# Fitting a minibinder to a putative thiol oxidoreductase

The surface covered by the binder combined strands bearing exposed hydrophobic side chains with neighbouring loops and helices rich in charged groups. It belonged to a putative thiol oxidoreductase from Pseudomonadota, and the binder was a 90-residue miniprotein. All structures and binding outcomes described here came from computational prediction, and none was measured.

Target sequence: MIVADEVLNFPDPVYGAQMQDSAVPGLAAEGRIVITYEEEPVTLAGGETITLRKPHYAVADLGYGSMDPATTLSPRVAPAMIGLGLIEAIHEADILANADPDDRNGDGISGRAALVRDRKSGTVTLGRFGWKAQNPTILQQTADAFATDIGISTPDLDRSHGDCTAAQSACLRLPTGVQARLGPVEAPDPVLGLVTFYSASLAVPARRKASFPETLKGKRLFYEAGCPACHIPKYVTRRDAAHTEVAFQLVWPYSDFLLHDMGEGLADGQEVGLASGREWRTPPLWGIGLTRTVSGHTFLLHDGRARNFTEAILWHGGEAEMARSAFAAMPKDDRNALLTFLESL

Starting binder sequence: MELYLVRISNDEETLKRKKAMLERIAEKIKEIFGIEPEVVLKINIFGPEDDSEPDEKNVLAIIIGNHKAMYFVESEEEALEKVKEFLKSR

Predicted starting complex, target first:
């Protein structure tokens, strides 16, 4: 087994693997991410011009001194939590059947499985959660979120001070949130189990206007552009899933849950597990038409750079270049139909 | 060999109407290949509306073992072909 990215991608000596831009009372925040944008015009068929924004990241207001000049930044929007229990119930064989790492069918789309360590079992298994498919289970995703995103220890990942480093001595001295009656960690097994169950139980929103003629036209165009090569529409979940509600269900995530090279324009240069700096897991599209209602914004892609579906599609590169080009070459009415299909998900 | 012919819909009347078709497919599979499929008719809790007409053909799944193979098929002919292909690739 080769764990190449664990060797090639180390935490910052002062700030660790994830920057905290807020802190508990009495402690300075680690810093603030500053995003500036370089505008990049794209002309679509029929003369419509779309301005993409290419992000540049920096930090400001560093609370603990200089950042190592070799440190790279990869700001990320939290991944959607829709239907995680159904995703976990998809049999790994059905996901692996879509993998073509050597591109043996010659379509330019490789699809690589993320192989990761399940910390609870100790075995290497299929990663399917997170922007780089770095977690194999909802439990592990949840434990990582407690430890790194909000600094709460769990039995799966016991880091009471989250991402504090030795250079942050005041951070390391703060009282933890451990409640002794619940166990030796801040989020004991019962709490971790409840959050994992809640996350697994979040339903997929019903589609809207699914049979509307414009939506059906958009679906045909989605297929004609080749989007399903990565955004695989449907699965039947495993019969033996842990919860009967997610067992033997027909689901439409519109994802293969595999890693794809999305081109230099979307590359963050950070290796995570077997994922290269150019590779990203295909995110599910179910519920994506409700992003404004649920999140109060329409920011898309791993870092939120895309302000709408058109911009998100136009950022597709690498293995997805042909799909992006097909979309860009569509007449405006056809592009709008495809967007209407996405709104219906 | 465990083989499931699975029809999933959020419409119970649709499942009732399609049961005889699945049972005929099951009988043909048994006759041709000597395998007795289990016919599974399931109410879908999380089924999205399909944006075609109610396309019950698109939800006929053939599942072999614990997902050693899974196929979506649209006809009896395709169902027989996929079972044949699986048996040859073994």
């Amino acid at each position: 087994m080769i764990v190449a990215d664990e060797v090639l991608n180390f935490p910052d000596p002062v700030y660790g693997a994830q920057m905290q831009d807020s802190a508990v009372p009495g402690l300075a925040a680690e810093g603030r991410i500053v995003i500036t944008y370089e505008e990049e015009p794209v002309t679509l068929a029929g003369g419509e011009t779309i301005t993409l924004r290419k992000p540049h990241y920096a930090v400001a207001d560093l609370g603990y001194g200089s950042m190592d000049p070799a440190t790279t930044l990869s700001p990320r929007v939290a991944p959607a939590m829709i239907g995680l229990g159904l995703i976990e119930a998809i049999h790994e064989a059905d996901i692996l059947a879509n993998a073509d790492p050597d591109d043996r069918n010659g379509d330019g789309i490789s699809g690589r499985a993320a192989l990761v360590r399940d910390r609870k079992s100790g075995t290497v298994t299929l990663g399917r959660f997170g922007w780089k498919a770095q977690n194999p289970t909802i439990l592990q995703q949840t434990a990582d979120a407690f430890a790194t995103d909000i600094g709460i220890s769990t039995p799966d990942l016991d880091r009471s001070h989250g991402d504090c480093t030795a250079a942050q001595s005041a951070c390391l001295r703060l009282p933890t949130g451990v409640q002794a009656r619940l166990g030796p960690v801040e989020a004991p097994d019962p709490v971790l189990g409840l959050v994992t169950f809640y996350s697994a139980s979040l339903a997929v929103p019903a589609r809207r206007k699914a049979s509307f003629p414009e939506t059906l036209k958009g679906k045909r165009l989605f297929y004609e552009a080749g989007c399903p090569a990565c955004h695989i529409p449907k699965y039947v979940t495993r019969r033996d899933a842990a919860h009967t509600e997610v067992a033997f269900q027909l689901v439409w995530p519109y994802s293969d849950f595999l890693l794809h090279d999305m081109g230099e324009g979307l590359a963050d240069g950070q290796e995570v597990g077997l994922a290269s700096g150019r590779e990203w897991r295909t995110p599910p599209l179910w519920g994506i038409g409700l992003t404004r209602t649920v999140s109060g914004h329409t920011f898309l892609l791993h870092d939120g750079r895309a302000r709408n579906f058109t911009e998100a599609i136009l950022w597709h590169g690498g293995e997805a270049e042909m799909a992006r080009s097909a979309f860009a070459a569509m007449p405006k009415d056809d592009r709008n139909a495809l967007l209407t299909f996405l709104e219906s998900l | 060999m465990e083989l499931y012919l699975v029809r999933i819909s959020n419409d119970e009347e649709t499942l009732k109407r399609k049961k005889a078709m699945l049972e005929r497919i099951a009988e043909k599979i048994k006759e041709i290949f000597g395998i007795e499929p289990e016919v599974v008719l399931k109410i879908n809790i999380f089924g999205p509306e399909d944006d075609s007409e109610p396309d019950e053909k698109n939800v006929l799944a053939i599942i072999i073992g614990n997902h050693k193979a899974m196929y979506f098929v649209e006809s009896e002919e395709e169902a027989l072909e996929k079972v044949k292909e699986f048996l040859k690739s073994r």

Each round introduced mutations into the best binder so far, the incumbent, and the variant was compared with it.

## Peripheral contacts

Round 1 combined Y4N+E49T+N66W and was predicted to be severely damaging. In the starting binder, Y4 had rested against target R239, E49 had grazed target R207, and the backbone of N66 had hydrogen-bonded to target H91. The variant could not be placed reliably on the target. Losing an aromatic ring at position 4 or adding a large one at 66 might have been responsible, but the effects could not be separated.

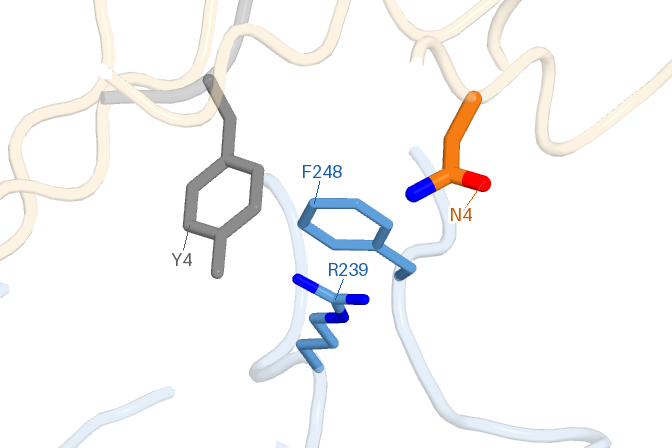
Y4N is overlaid on the earlier pose near target R239 and F248, with the old side chain gray, the new one orange and target residues blue. Here and below, any dashes link polar atoms that lie close in one sampled model; some don't hold up in repeat predictions, and the text doesn't count them.

In round 2, D51E was predicted to be tolerated, with no real gain. The binder's aspartate had brushed target A210 and S211, while the longer glutamate brushed target R207 and A210. Keeping the charge and trading marginal contacts apparently mattered little, and the starting design remained the incumbent.

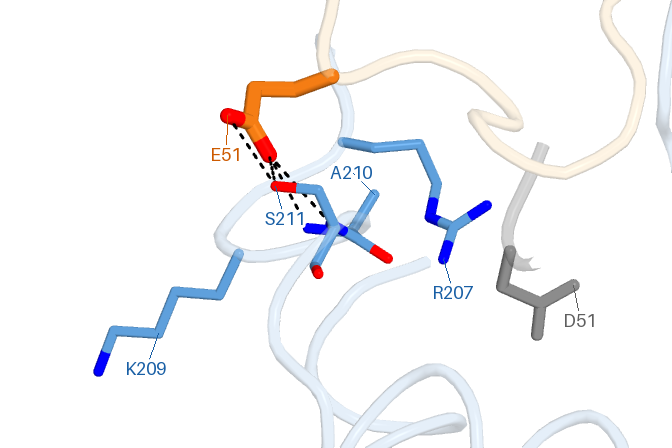
D51E is shown near target R207, K209, A210 and S211, with the old binder overlaid on the new pose.

## Packing around the target strands

Round 3 introduced F46Y, and the predicted effect was positive. Both rings, projecting from a binder loop, lay against target L86 and Q249. Tyrosine preserves aromatic packing while adding a hydroxyl, which may have suited this partly polar site. No new hydrogen bond appeared at this position, however, so the contacts left the gain unexplained. The F46Y variant became the incumbent.

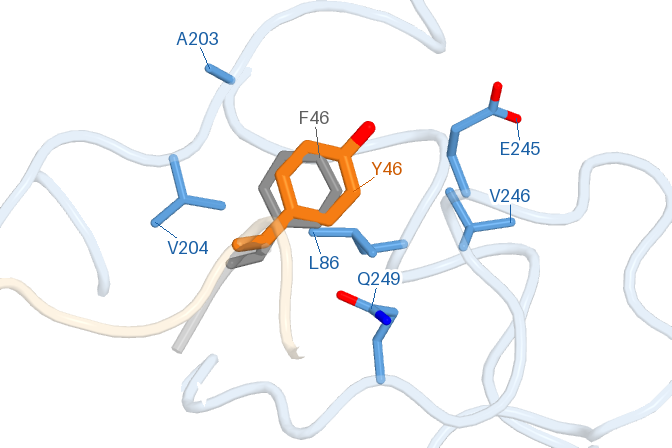
F46Y is shown among target residues including L86, E245, V246 and Q249.

The predicted effect of I8V in round 4 was neutral. On the binder's first strand, isoleucine had touched target V236 and L250, whereas valine, one carbon smaller, retained only the latter. The extra reach therefore seemed dispensable, but removing it offered no benefit, and I8 was kept.

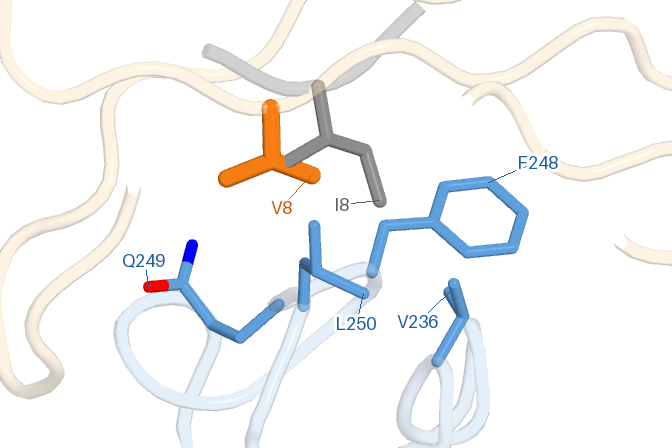
I8V is shown beside target V236, F248, Q249 and L250.

## The binder loops and their surroundings

Round 5 tested I8R+E56K+N66Y, with a strongly negative predicted effect. Binder loop residue E56 had formed salt bridges with target R207 and K219 and leaned on target W252. Lysine kept none of these contacts, plausibly because it brought positive charge to a positive patch, and binder D55 also lost its bridge to target K219. Binder R8 retained target L250 but lost V236. In the shifted pose, binder Y66 exchanged the backbone hydrogen bond to target H91 for contacts with target R239 and D240, including a hydrogen bond to the latter. These additions evidently did not compensate.

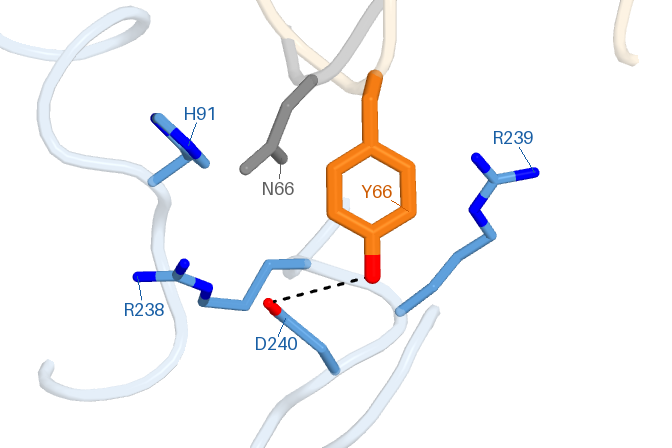
N66Y is shown with target H91, R238, R239 and D240.

In round 6, N44K+I45L+H67G was predicted to be highly damaging. Binder N44 had hydrogen-bonded to the backbone of target L250, and the backbone of binder I45 to target Q249. Neither replacement held a steady contact. In another binder loop, H67 had nestled against target H91, D94 and R238, hydrogen-bonding to D94; glycine, lacking a side chain, only skimmed that site. Binder N66 also switched its hydrogen bonding from target H91 to D240. With both loops disturbed, no single mutation could be blamed.

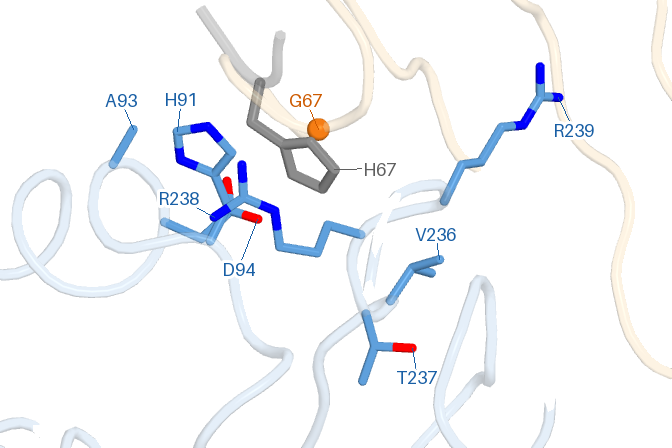
H67G is shown facing the target surface around H91, D94 and R238.

Round 7 made the single mutation N58T, which was predicted to be damaging. Neither side chain, on the binder's third strand, made steady contact with the target. Binder I8 and Y46 even gained contacts with target Q249 and E245, respectively, so the interface offered no clear explanation. The branched threonine may have altered the binder's own local geometry.

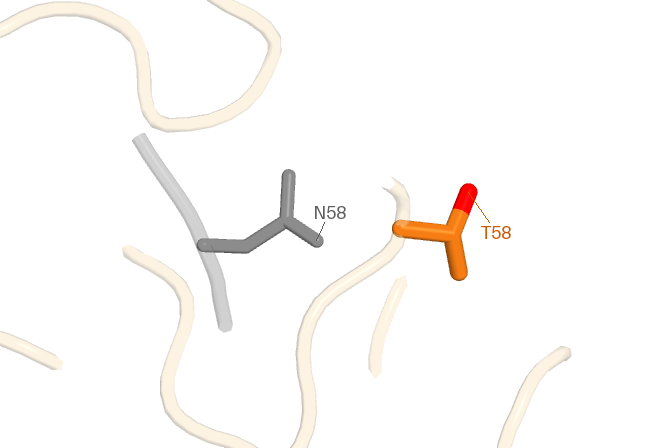
N58T is shown with the old binder overlaid on the new pose and no target residue close enough to draw.

For E49K+D51E+E56R in round 8, the predicted effect was strongly negative. All three binder loop positions lost contact with the target. E49 and D51 had been marginal, but E56 had paired with target R207 and K219. Binder D55 lost its bridge too, although binder D50 gained one to target R207. Because D51E alone had been tolerated, the charge reversals were the likelier cause, consistent with round 5.

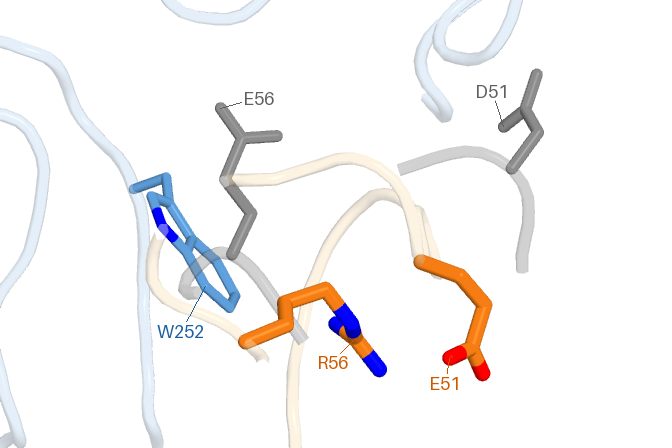
E56R and D51E are shown with target W252, the old binder overlaid on the new pose.

In round 9, H67Y alone was predicted to be severely damaging. Tyrosine still touched target H91 but lost histidine's contacts with target D94 and R238, including the hydrogen bond. The links from binder N66 to target H91 and from binder D55 to target K219 also disappeared. An aromatic ring was apparently insufficient: histidine's compact ring probably placed a hydrogen-bond donor where the target carboxylate could accept it.

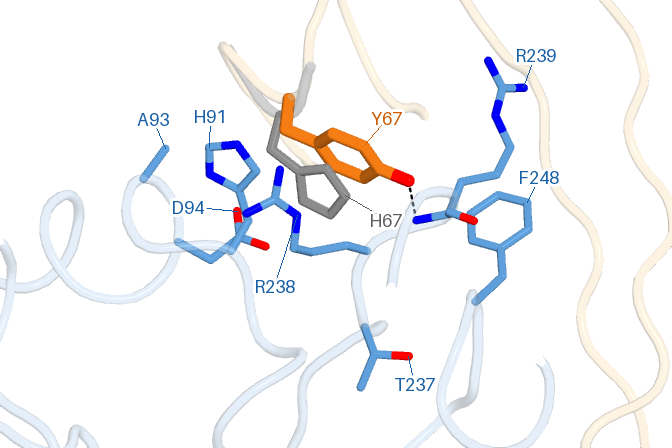
H67Y is shown amid target residues including H91, A93, D94 and R238.

Round 10 brought together E2N+N44M+D55H, with a large negative predicted effect. Binder E2 had scarcely reached target R239, whereas N44 had bonded to the backbone of target L250 and D55 had paired with target K219. No dependable pose emerged for the variant. Methionine cannot reproduce an amide's hydrogen bonding, and histidine lacks aspartate's negative charge, so either could have contributed.

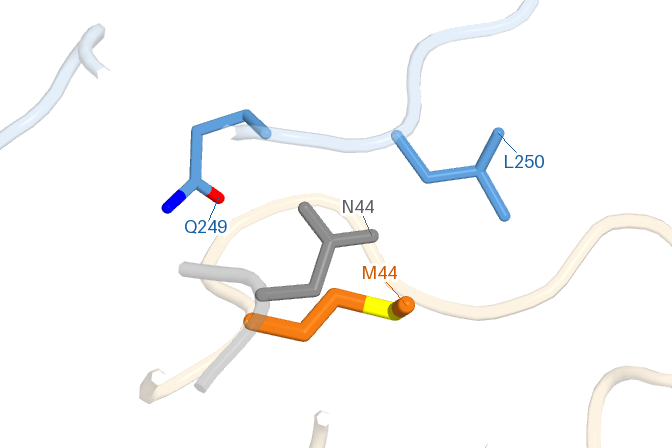
N44M is shown next to target Q249 and L250.

In round 11, Y46V+E53M+M70Y was predicted to be highly damaging. The mutations removed the binder ring lying against target L86 and Q249, neutralized a loop partner of target K219, and enlarged a fourth-strand residue touching target V236. Each was a plausible liability, but the modelled complex was too uncertain to show new contacts.

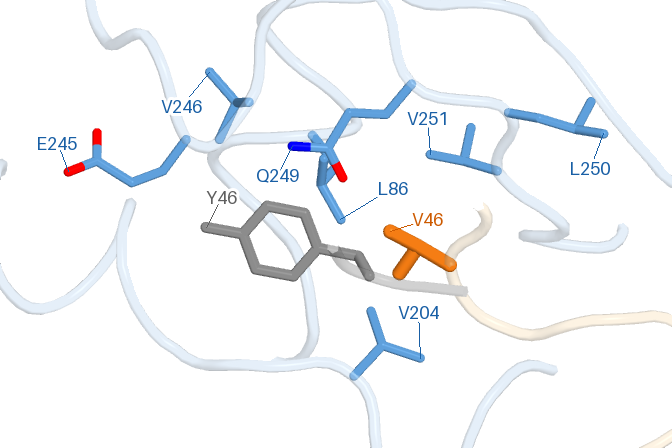
Y46V is shown within the target site that includes L86, E245 and Q249.

Round 12 tested E49S+G65D+N66D, which was predicted to be advantageous. Where binder E49 had only grazed target A206, the short serine hydrogen-bonded to the backbone of target R207. Nearby, binder D51 gained a bond to the backbone of target A210. Binder D66 kept its backbone bond to target H91 and added packing and another hydrogen bond there, as suits a carboxylate beside a histidine. Position 65 made no steady contact before or after.

The gains apparently outweighed two costs: binder D66 sat near the like-charged target D240, and binder D55 lost its bridge to target K219. No mutation could be credited individually, and all three joined F46Y in the new incumbent.

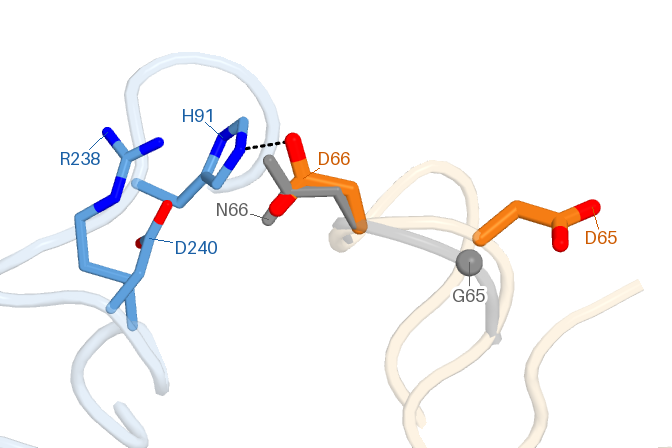
N66D and G65D are shown with target H91, R238 and D240.

## The target strand edge and adjacent helix

In round 13, the predicted effect of N44L+I45L+D55E was strongly negative. Binder L44 lay against target Q249 and L250 but could not supply asparagine's hydrogen bond. Binder L45 lost isoleucine's contact with target E245 and its backbone bond to target Q249, while position 55 lost only a faint contact with target W252. The pose shifted, and binder I43 also lost its backbone bond to target Q249. New contacts elsewhere, including a bridge from binder E2 to target R239, did not rescue the variant, suggesting that hydrogen bonds along this strand helped align the binder.

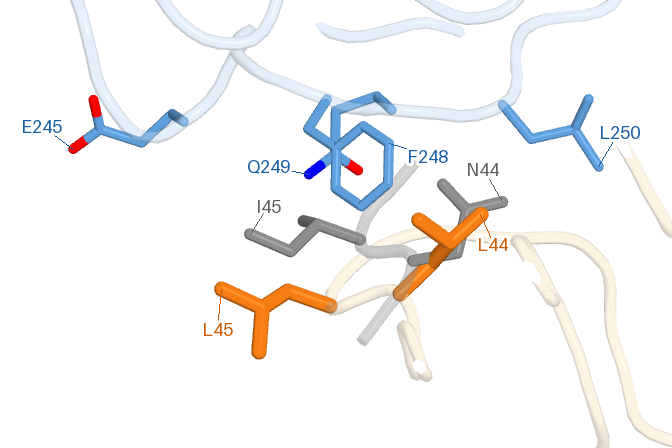
N44L and I45L are shown alongside target E245, F248, Q249 and L250.

Round 14 combined M21A+H67G+M70T and was predicted to be damaging. Position 21, in the binder's first helix, had no steady target contact in either form. Glycine at 67 again lost the hydrogen bond to target D94, although binder T70 now supplied one. The pose moved, bringing binder S52 and E53 to target R207 while separating binder Y4 from target F248 and binder I43 from target Q249. Threonine may have partly substituted for histidine, but this was not tested in isolation.

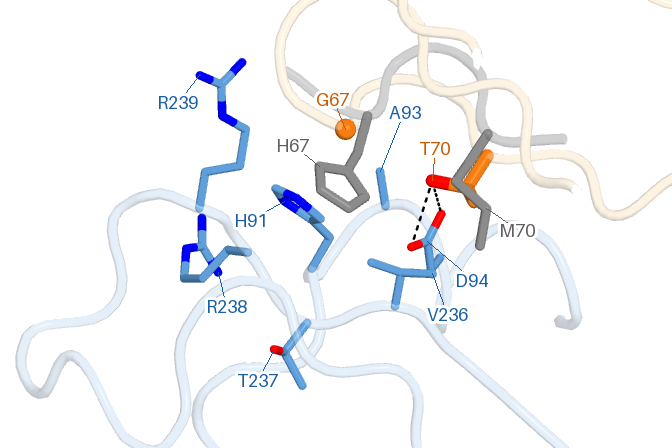
H67G and M70T are shown near target residues including H91, D94 and V236.

## The interface as a whole

The best design was the incumbent from round 12, carrying F46Y+E49S+G65D+N66D. Its interface was modelled with confidence, and it was predicted to be far better than the starting binder.

Final binder sequence: MELYLVRISNDEETLKRKKAMLERIAEKIKEIFGIEPEVVLKINIYGPSDDSEPDEKNVLAIIIDDHKAMYFVESEEEALEKVKEFLKSR

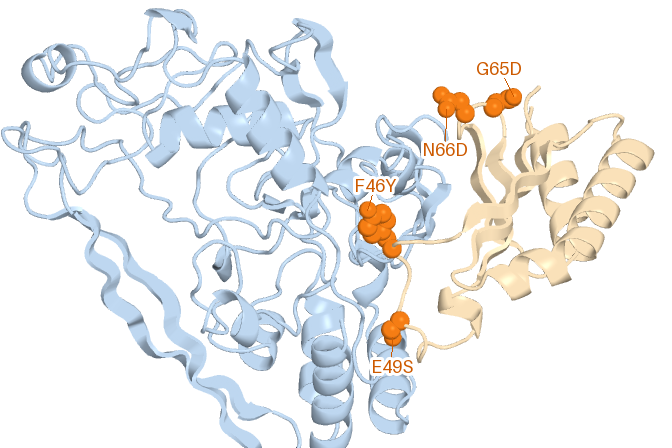
The final complex is shown with the target pale blue, the binder pale orange and the side chains that differ from the start as orange spheres.

The predictions favored a hydrophobic binder sheet, including V6, I8, V40, V59, I63 and F72, over target V236, F248 and L250, although few of these positions were varied. Beside it, they favored asparagine at binder position 44 for bonding to the target backbone, isoleucine at 45, and tyrosine at 46. Acidic binder residues at 53 and 56 suited the patch formed by target R207 and K219, whereas the salt bridge from binder D55 appeared expendable. Histidine at binder position 67 suited target H91 and D94, and serine at 49 with aspartates at 65 and 66 was favored as a group.

The predictions disfavored H67Y and N58T individually. On the less direct evidence of combined mutations, they also argued against positive charge in the binder's acidic loop, bulky aromatics at 66, glycine at 67, and replacing N44 with side chains that gave up its hydrogen bond.